Target, a response regulator transcription factor from Chitinophaga (possibly just one domain): MKRILVIEDDLLMIHVVELIIQKEGHHADLAYNGKEAAMLLGTYDYDLVIADLKLPFPYLDDLSAQLRNQRARRPMPVILVLPAYFVMDSISSWFGMEAEEIIIRPFSPVELTSKIQALLN

Starting design, a helical minibinder of 63 residues: SELEEQAENIEGFTQFLAEKGVSIEEAKKIREKIKKNVTEEQLPILNEFFDKLLALLKERAKQ

A model of the two together, with the target as the first chain:
């Protein structure tokens, strides 16, 4: 059993992703915004972060700092979920050093579970 | 909204969750949790998702 942080502001999608994670045999903590995400990262250790970011993203500096701090202590891969219209010119630089996988919305549950399985093995 | 972007994938997500053994009880509990916080504009998409999921779960229970 692994501990996964899901950062998502869509109430339906965050709970759908939680269900998927639970059925994969893992525990999900849910953060509806960057403030909650930064707080949870400062409180708990995570084995994976799934960050569904909508730009502009409030508290990005705080979130980035907490991600960096936890990754300095232990392996914590990041899946970054982005809209299809996102300009990618600097995304790998922005989260590229901290994001192991990128998923473009819309995505399938198989795509999500495949990336979770690959990163947690 | 993100759910509107995922409208084409409602069938895929509902079928996946049903295949993974989400119970009717789990689905109803989560529906109620979400329902209290969605807007009137979001409610039709919420209903479409859970109506489809519950129908799939009930059909599986008959088999």
């Amino acid at each position: 059993m692994k501990r996964i942080l899901v950062i998502e502001d869509d109430l339906l999608m965050i709970h759908v992703v939680e269900l998927i994670i639970q059925k994969e045999g893992h525990h999900a903590d849910l953060a509806y915004n960057g403030k909650e995400a930064a707080m949870l990262l400062g409180t708990y250790d995570y084995d994976l972060v799934i960050a569904d970011l909508k730009l502009p993203f409030p508290y990005l500096d705080d979130l980035s700092a907490q991600l960096r701090n936890q990754r300095a202590r232990r392996p914590m891969p990041v899946i970054l979920v982005l809209p299809a219209y996102f300009v990618m010119d600097s995304i790998s630089s922005w989260f590229g050093m901290e994001a192991e996988e990128i998923i473009i919305r819309p995505f399938s549950p198989v795509e999500l579970t495949s990336k979770i399985q690959a990163l947690l093995n | 909204s993100e759910l509107e972007e995922q409208a084409e994938n409602i069938e895929g997500f509902t079928q996946f969750l049903a295949e993974k053994g989400v119970s009717i009880e789990e689905a109803k509990k989560i529906r109620e949790k979400i329902k209290k916080n969605v807007t009137e504009e979001q409610l039709p998409i919420l209903n479409e998702f859970f109506d489809k999921l519950l129908a799939l779960l009930k059909e599986r229970a008959k088999q």

The target site combines a largely hydrophobic helical face (Leu11, Leu12, Met13, His15, Val16, Leu19, Ile20), a charged edge (Glu18, Lys23, Glu24), and a neighbouring patch running from Pro106 to Val110, plus Thr113. All structures and binding effects here are computational predictions, with no experimental measurements behind them.

The first design is p.Glu19Arg/p.Gln42Glu, at binder positions in helices 1 and 3 that have no steady target contact. It is expected to be a stronger binder and becomes the current lead, keeping both substitutions. Neither new side chain engages the target steadily, so contacts do not explain the gain.

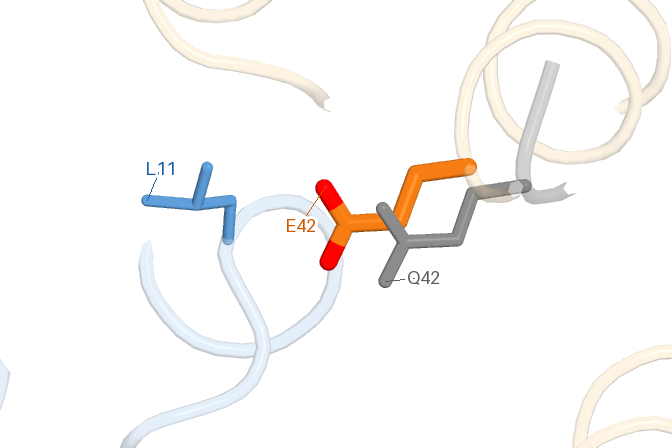
Binder p.Gln42Glu near target Leu11, with the old side chain gray, the new one orange and target residues blue. In every panel, a dashed line is a polar contact in that particular model; the discussion ignores those that don't recur across predictions.

In p.Phe16Tyr/p.Val38Ala/p.Lys58Glu, Phe16 in helix 1 starts against target Ile20, Pro109, Val110 and Thr113, the loop residue Val38 meets target Leu11, and Lys58 has no partner. Predicted binding is about the same, and the lead stays. Tyr16 hydrogen-bonds to target Glu24 but loses Val110, while Ala38 only grazes Leu11. Gains and losses may cancel.

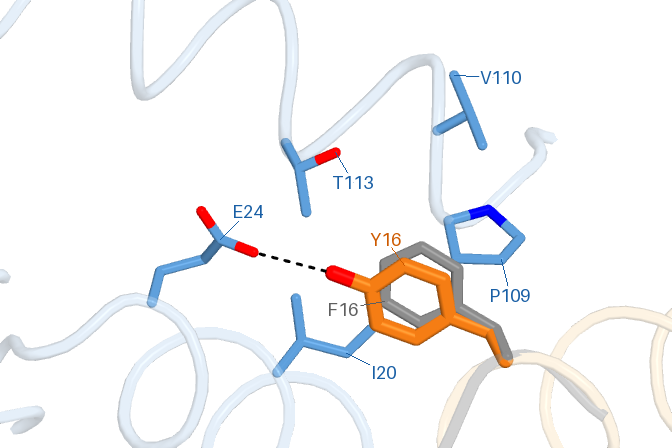
Binder p.Phe16Tyr with target Ile20, Glu24, Pro109, Val110 and Thr113.

The design p.Phe16Tyr/p.Lys58Glu changes the same ring and unengaged lysine while retaining Val38. The predicted effect is neutral. Tyr16 again trades target Val110 for Glu24, and comparison with the previous design suggests that valine versus alanine at binder position 38 matters little here.

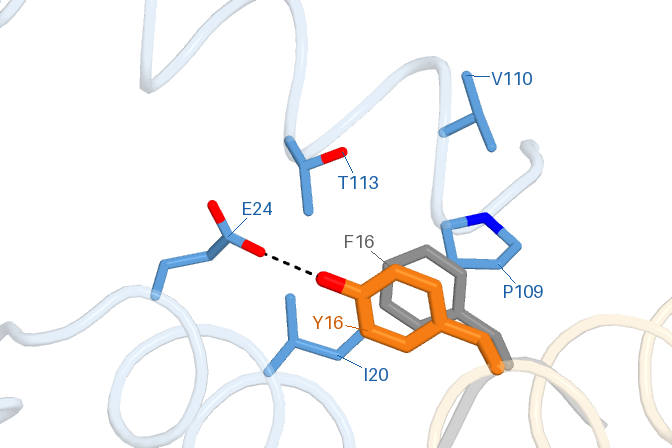
Binder p.Phe16Tyr beside target Ile20, Glu24, Pro109, Val110 and Thr113.

Next is p.Gln6His/p.Leu17Phe/p.Val38Ala. Gln6 has no steady contact, Leu17 in helix 1 rests on target Leu19, and Val38 on target Leu11. This is a far poorer predicted binder. Phe17 reaches target Val16, Leu19 and Ile20, but binder Phe16 loses target Ile20 and Thr113, and binder Lys20 stops leaning on target Lys23. The larger ring may displace its neighbours, though it is not tested alone.

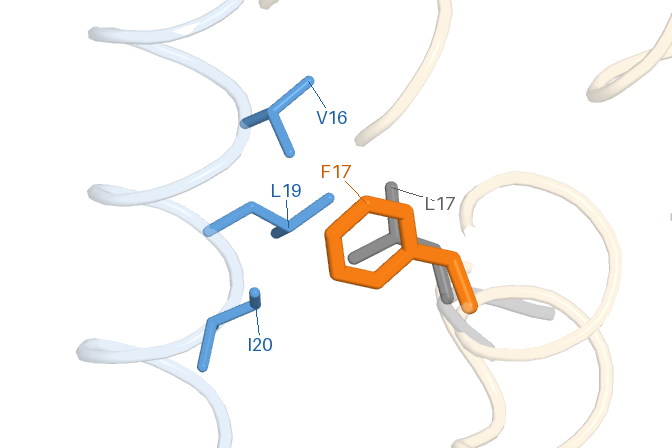
Binder p.Leu17Phe with target Val16, Leu19 and Ile20.

With p.Phe13Asn/p.Phe16Thr/p.Lys33Leu, the substitutions reach Phe13, which sits among target Val16, Ile20, Phe107 and Pro109, the adjacent Phe16, and Lys33 in helix 2, which lies against target His15. The predicted effect is strongly negative, and the binder cannot be placed reliably. Small polar side chains probably cannot cover the hydrophobic surface that the rings did.

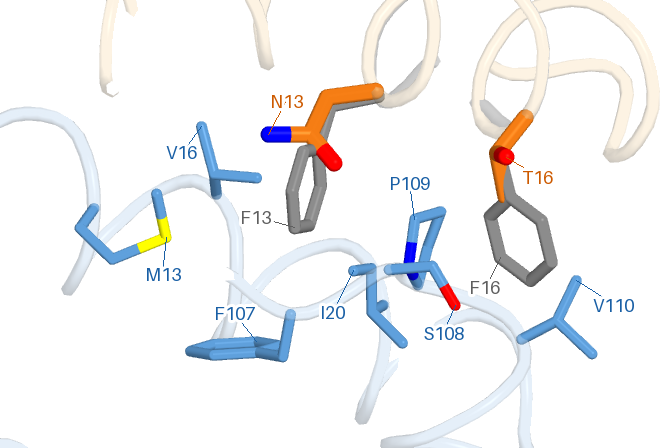
Binder p.Phe13Asn/p.Phe16Thr, overlaid on the earlier pose, near target Val16, Ile20, Phe107 and Pro109.

In p.Glu26Ala/p.Ile45Val, the original Glu26 in helix 2 forms a salt bridge with target Lys23, and Ile45 in helix 3 brushes target Leu12. The pair is expected to hurt badly, leaving the binding position uncertain. Losing the charge pair could contribute, as could trimming the isoleucine.

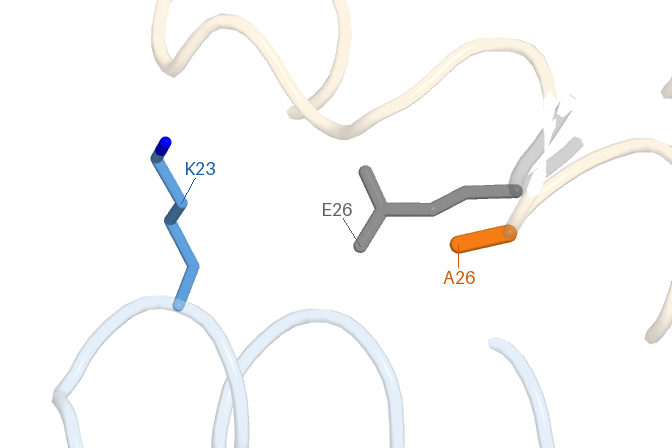
Binder p.Glu26Ala beside target Lys23.

The design p.Gly12Ile/p.Phe16Tyr/p.Lys58Glu combines the earlier ring and lysine substitutions with one at Gly12, a helix 1 residue that only skims target Pro109. It is a better predicted binder, and all three carry into the new lead. Ile12 lies against target Ser108 and Pro109, while Tyr16 meets target Ile20, Pro109 and Val110 and hydrogen-bonds to Glu24. Since the other two substitutions were neutral together, the difference points to Ile12. It probably fills space that glycine left empty and may also steady the helix.

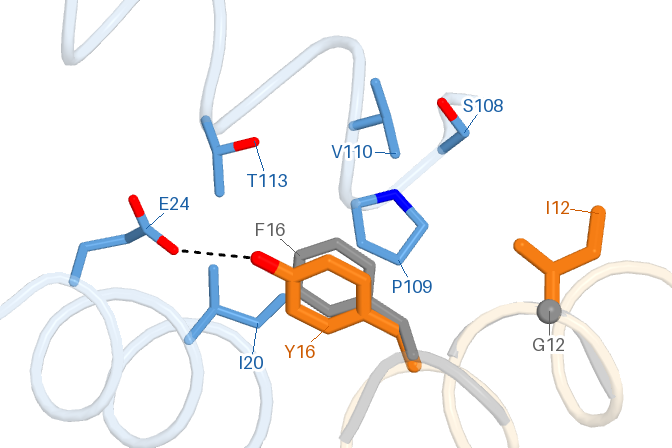
Binder p.Phe16Tyr and p.Gly12Ile with target Ile20, Glu24, Ser108, Pro109 and Val110.

Then comes p.Gln6Phe/p.Tyr16Phe/p.Val38Leu, changing the unengaged Gln6, the tyrosine bonded to target Glu24, and the valine against target Leu11. A much weaker binder is expected, with no dependable placement. Phe16 served in earlier leads, so the missing hydroxyl is an incomplete explanation, and added bulk at 6 or 38 may matter.

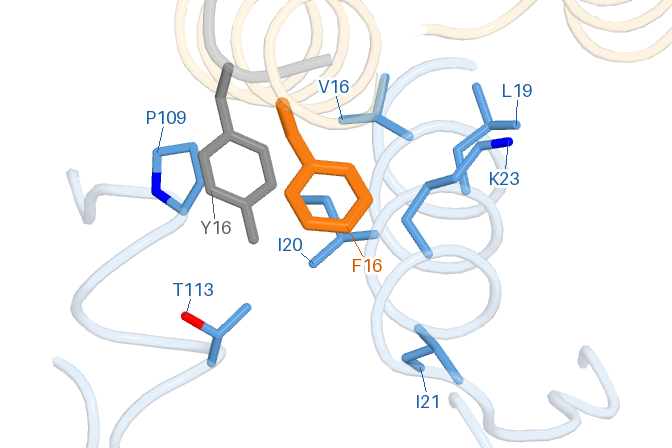
Binder p.Tyr16Phe, overlaid on the earlier pose, near target Ile20, Pro109 and Thr113.

For p.Glu8Asp/p.Glu26Ala/p.Ile34Leu, Glu8 initially grazes target Pro106, Glu26 pairs with target Lys23, and Ile34 in helix 2 covers target Leu11, Leu12 and His15. The predicted effect is negative. Leu34 keeps those partners, but Asp8 loses contact and Ala26 forms no salt bridge. Binder Tyr16 and Lys20 also lose their bonds to target Glu24, so a loosened charged edge is a plausible cause.

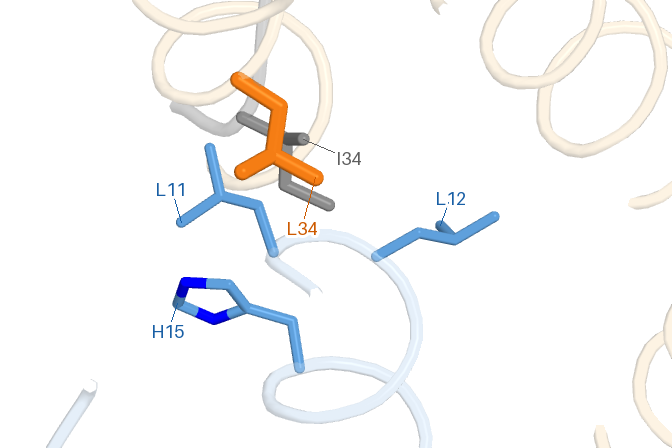
Binder p.Ile34Leu with target Leu11, Leu12 and His15.

In p.Leu3Gly/p.Leu17Gln/p.Ile30Lys, Leu3 has no target partner, Leu17 meets target Leu19, and Ile30 in helix 2 meets target His15 and Leu19. This is expected to be a far weaker binder, and its placement is unresolved. Polar groups likely make a poor cover for Leu19, and glycine may destabilize helix 1.

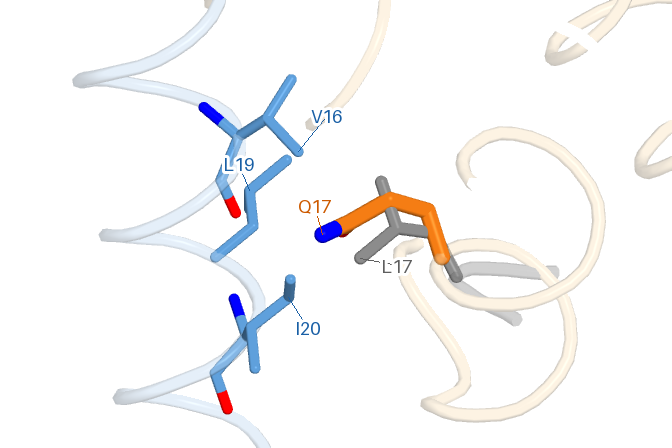
Binder p.Leu17Gln, overlaid on the earlier pose, with target Val16, Leu19 and Ile20.

The pair p.Lys29Glu/p.Leu56Ile alters positions in helices 2 and 3 without steady target contacts. Predicted binding is essentially unchanged, and neither is adopted. Both replacements stay clear of the target, which fits the result.

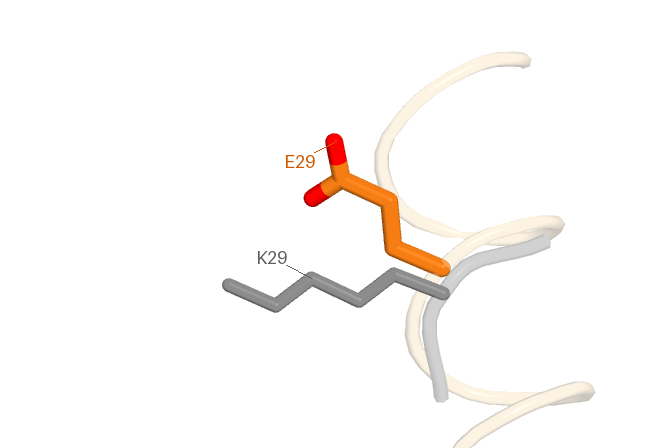
Binder p.Lys29Glu, with no target residue close enough to draw.

Next, p.Tyr16Phe/p.Lys33Ser/p.Glu58Lys changes the tyrosine bonded to target Glu24, the lysine near target His15, and the unengaged Glu58. These are expected to hurt severely, and no trustworthy binding arrangement emerges. Phe16 and Lys58 both appeared in earlier leads, which casts suspicion on Ser33, although the reversions could behave differently alongside Ile12.

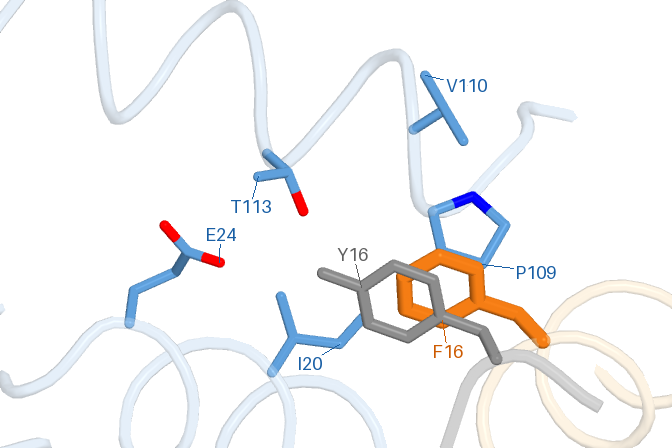
Binder p.Tyr16Phe with target Ile20, Glu24, Pro109, Val110 and Thr113.

In p.Lys20Arg/p.Glu26Arg, Lys20 in helix 1 leans on target Lys23 and pairs with target Glu24, while Glu26 pairs with Lys23. The result is a poorer predicted binder. Arg20 keeps its salt bridge and adds hydrogen bonding to Lys23, but Arg26 switches to target Glu18, and binder Tyr16 loses its bond to Glu24. The new polar contacts apparently do not replace the old arrangement.

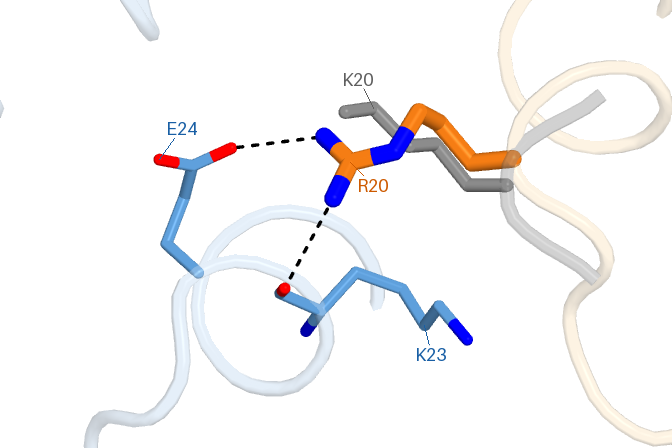
Binder p.Lys20Arg with target Lys23 and Glu24.

The design p.Leu3Glu/p.Val38Ala/p.Leu56Ile changes two leucines that lack target contacts and the valine against target Leu11. The predicted effect is positive, and all three enter the lead. Ala38 only brushes Leu11, which binder Glu42 now contacts. Binder Ile30 loses target His15, and binder Ile34 and Phe50 ease away from target Leu12. These contacts do not readily explain the gain. Glutamate may suit the start of helix 1, but that substitution is not isolated.

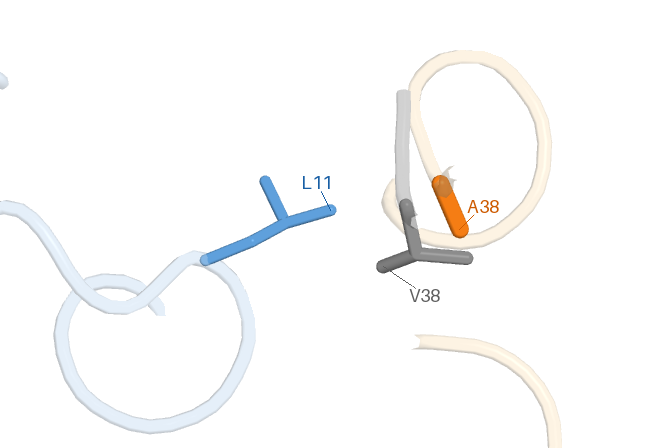
Binder p.Val38Ala beside target Leu11.

With p.Leu17Lys/p.Phe49Glu, the residues replaced are Leu17, against target Leu19, and Phe49 in helix 3, against target Leu12 and Val16. Predicted binding is much weaker, and the model cannot settle on a placement. Burying charges against these greasy side chains is probably costly.

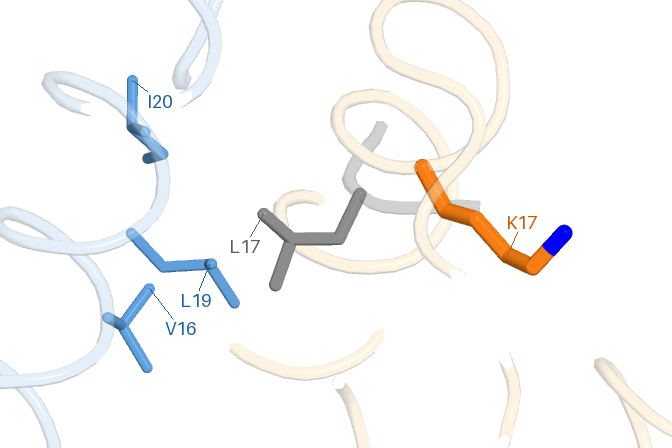
Binder p.Leu17Lys, overlaid on the earlier pose, with target Val16, Leu19 and Ile20.

In p.Ile34Phe/p.Phe50Arg, Ile34 begins against target Leu11 and His15, and Phe50 in helix 3 lightly touches target Leu12. A far weaker binder is expected. Phe34 retains only His15, and Arg50 has no steady contact. Farther away, binder Ile12 loses target Ser108 and binder Tyr16 loses its bond to target Glu24, perhaps because the binder's helices shift.

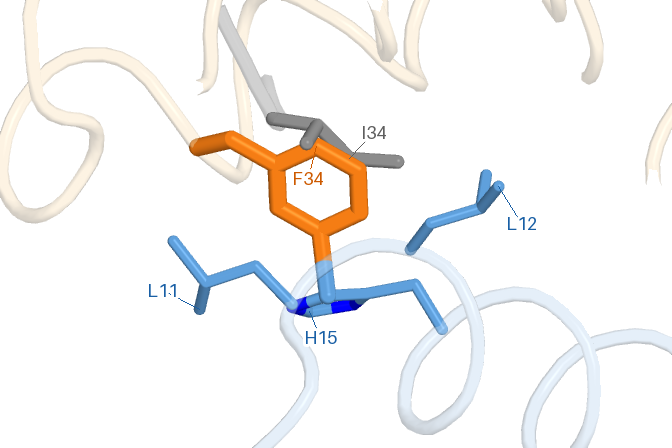
Binder p.Ile34Phe with target Leu11, Leu12 and His15.

The best design overall is p.Leu3Glu/p.Gly12Ile/p.Phe16Tyr/p.Glu19Arg/p.Val38Ala/p.Gln42Glu/p.Leu56Ile/p.Lys58Glu. It is a far better predicted binder than the start, with a confidently modelled interface.

Its sequence: SEEEEQAENIEIFTQYLARKGVSIEEAKKIREKIKKNATEEELPILNEFFDKLLAILEERAKQ

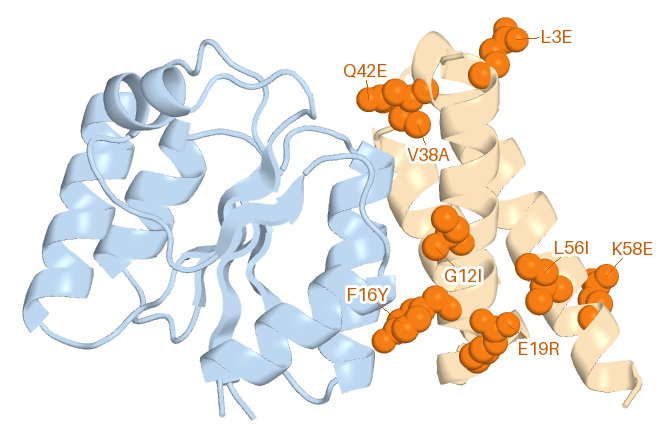
The final complex, with the target pale blue, the binder pale orange and side chains that differ from the start as orange spheres.

The predictions favor a binder whose first helix supplies a branched hydrophobic side chain at 12 for target Ser108 and Pro109, and aromatic rings at 13 and 16 for the surface around target Val16, Ile20, Phe107 and Pro109. The case for Ile12 is the clearest, while Tyr16 shows no clear advantage over phenylalanine. Binder Leu17 and Ile30 cover target Leu19, Ile34 covers target Leu11 and His15, and Phe49 covers target Leu12 and Val16. At the edge, the favored pairs are binder Lys20 with target Glu24 and binder Glu26 with target Lys23.

The predictions disfavor polar or charged replacements at those hydrophobic positions, larger rings at binder positions 17 or 34, and loss of the acid at 26. Designs replacing binder Lys33 also fare poorly. Each of these cautions comes from combined substitutions, so the contribution of any single position remains uncertain.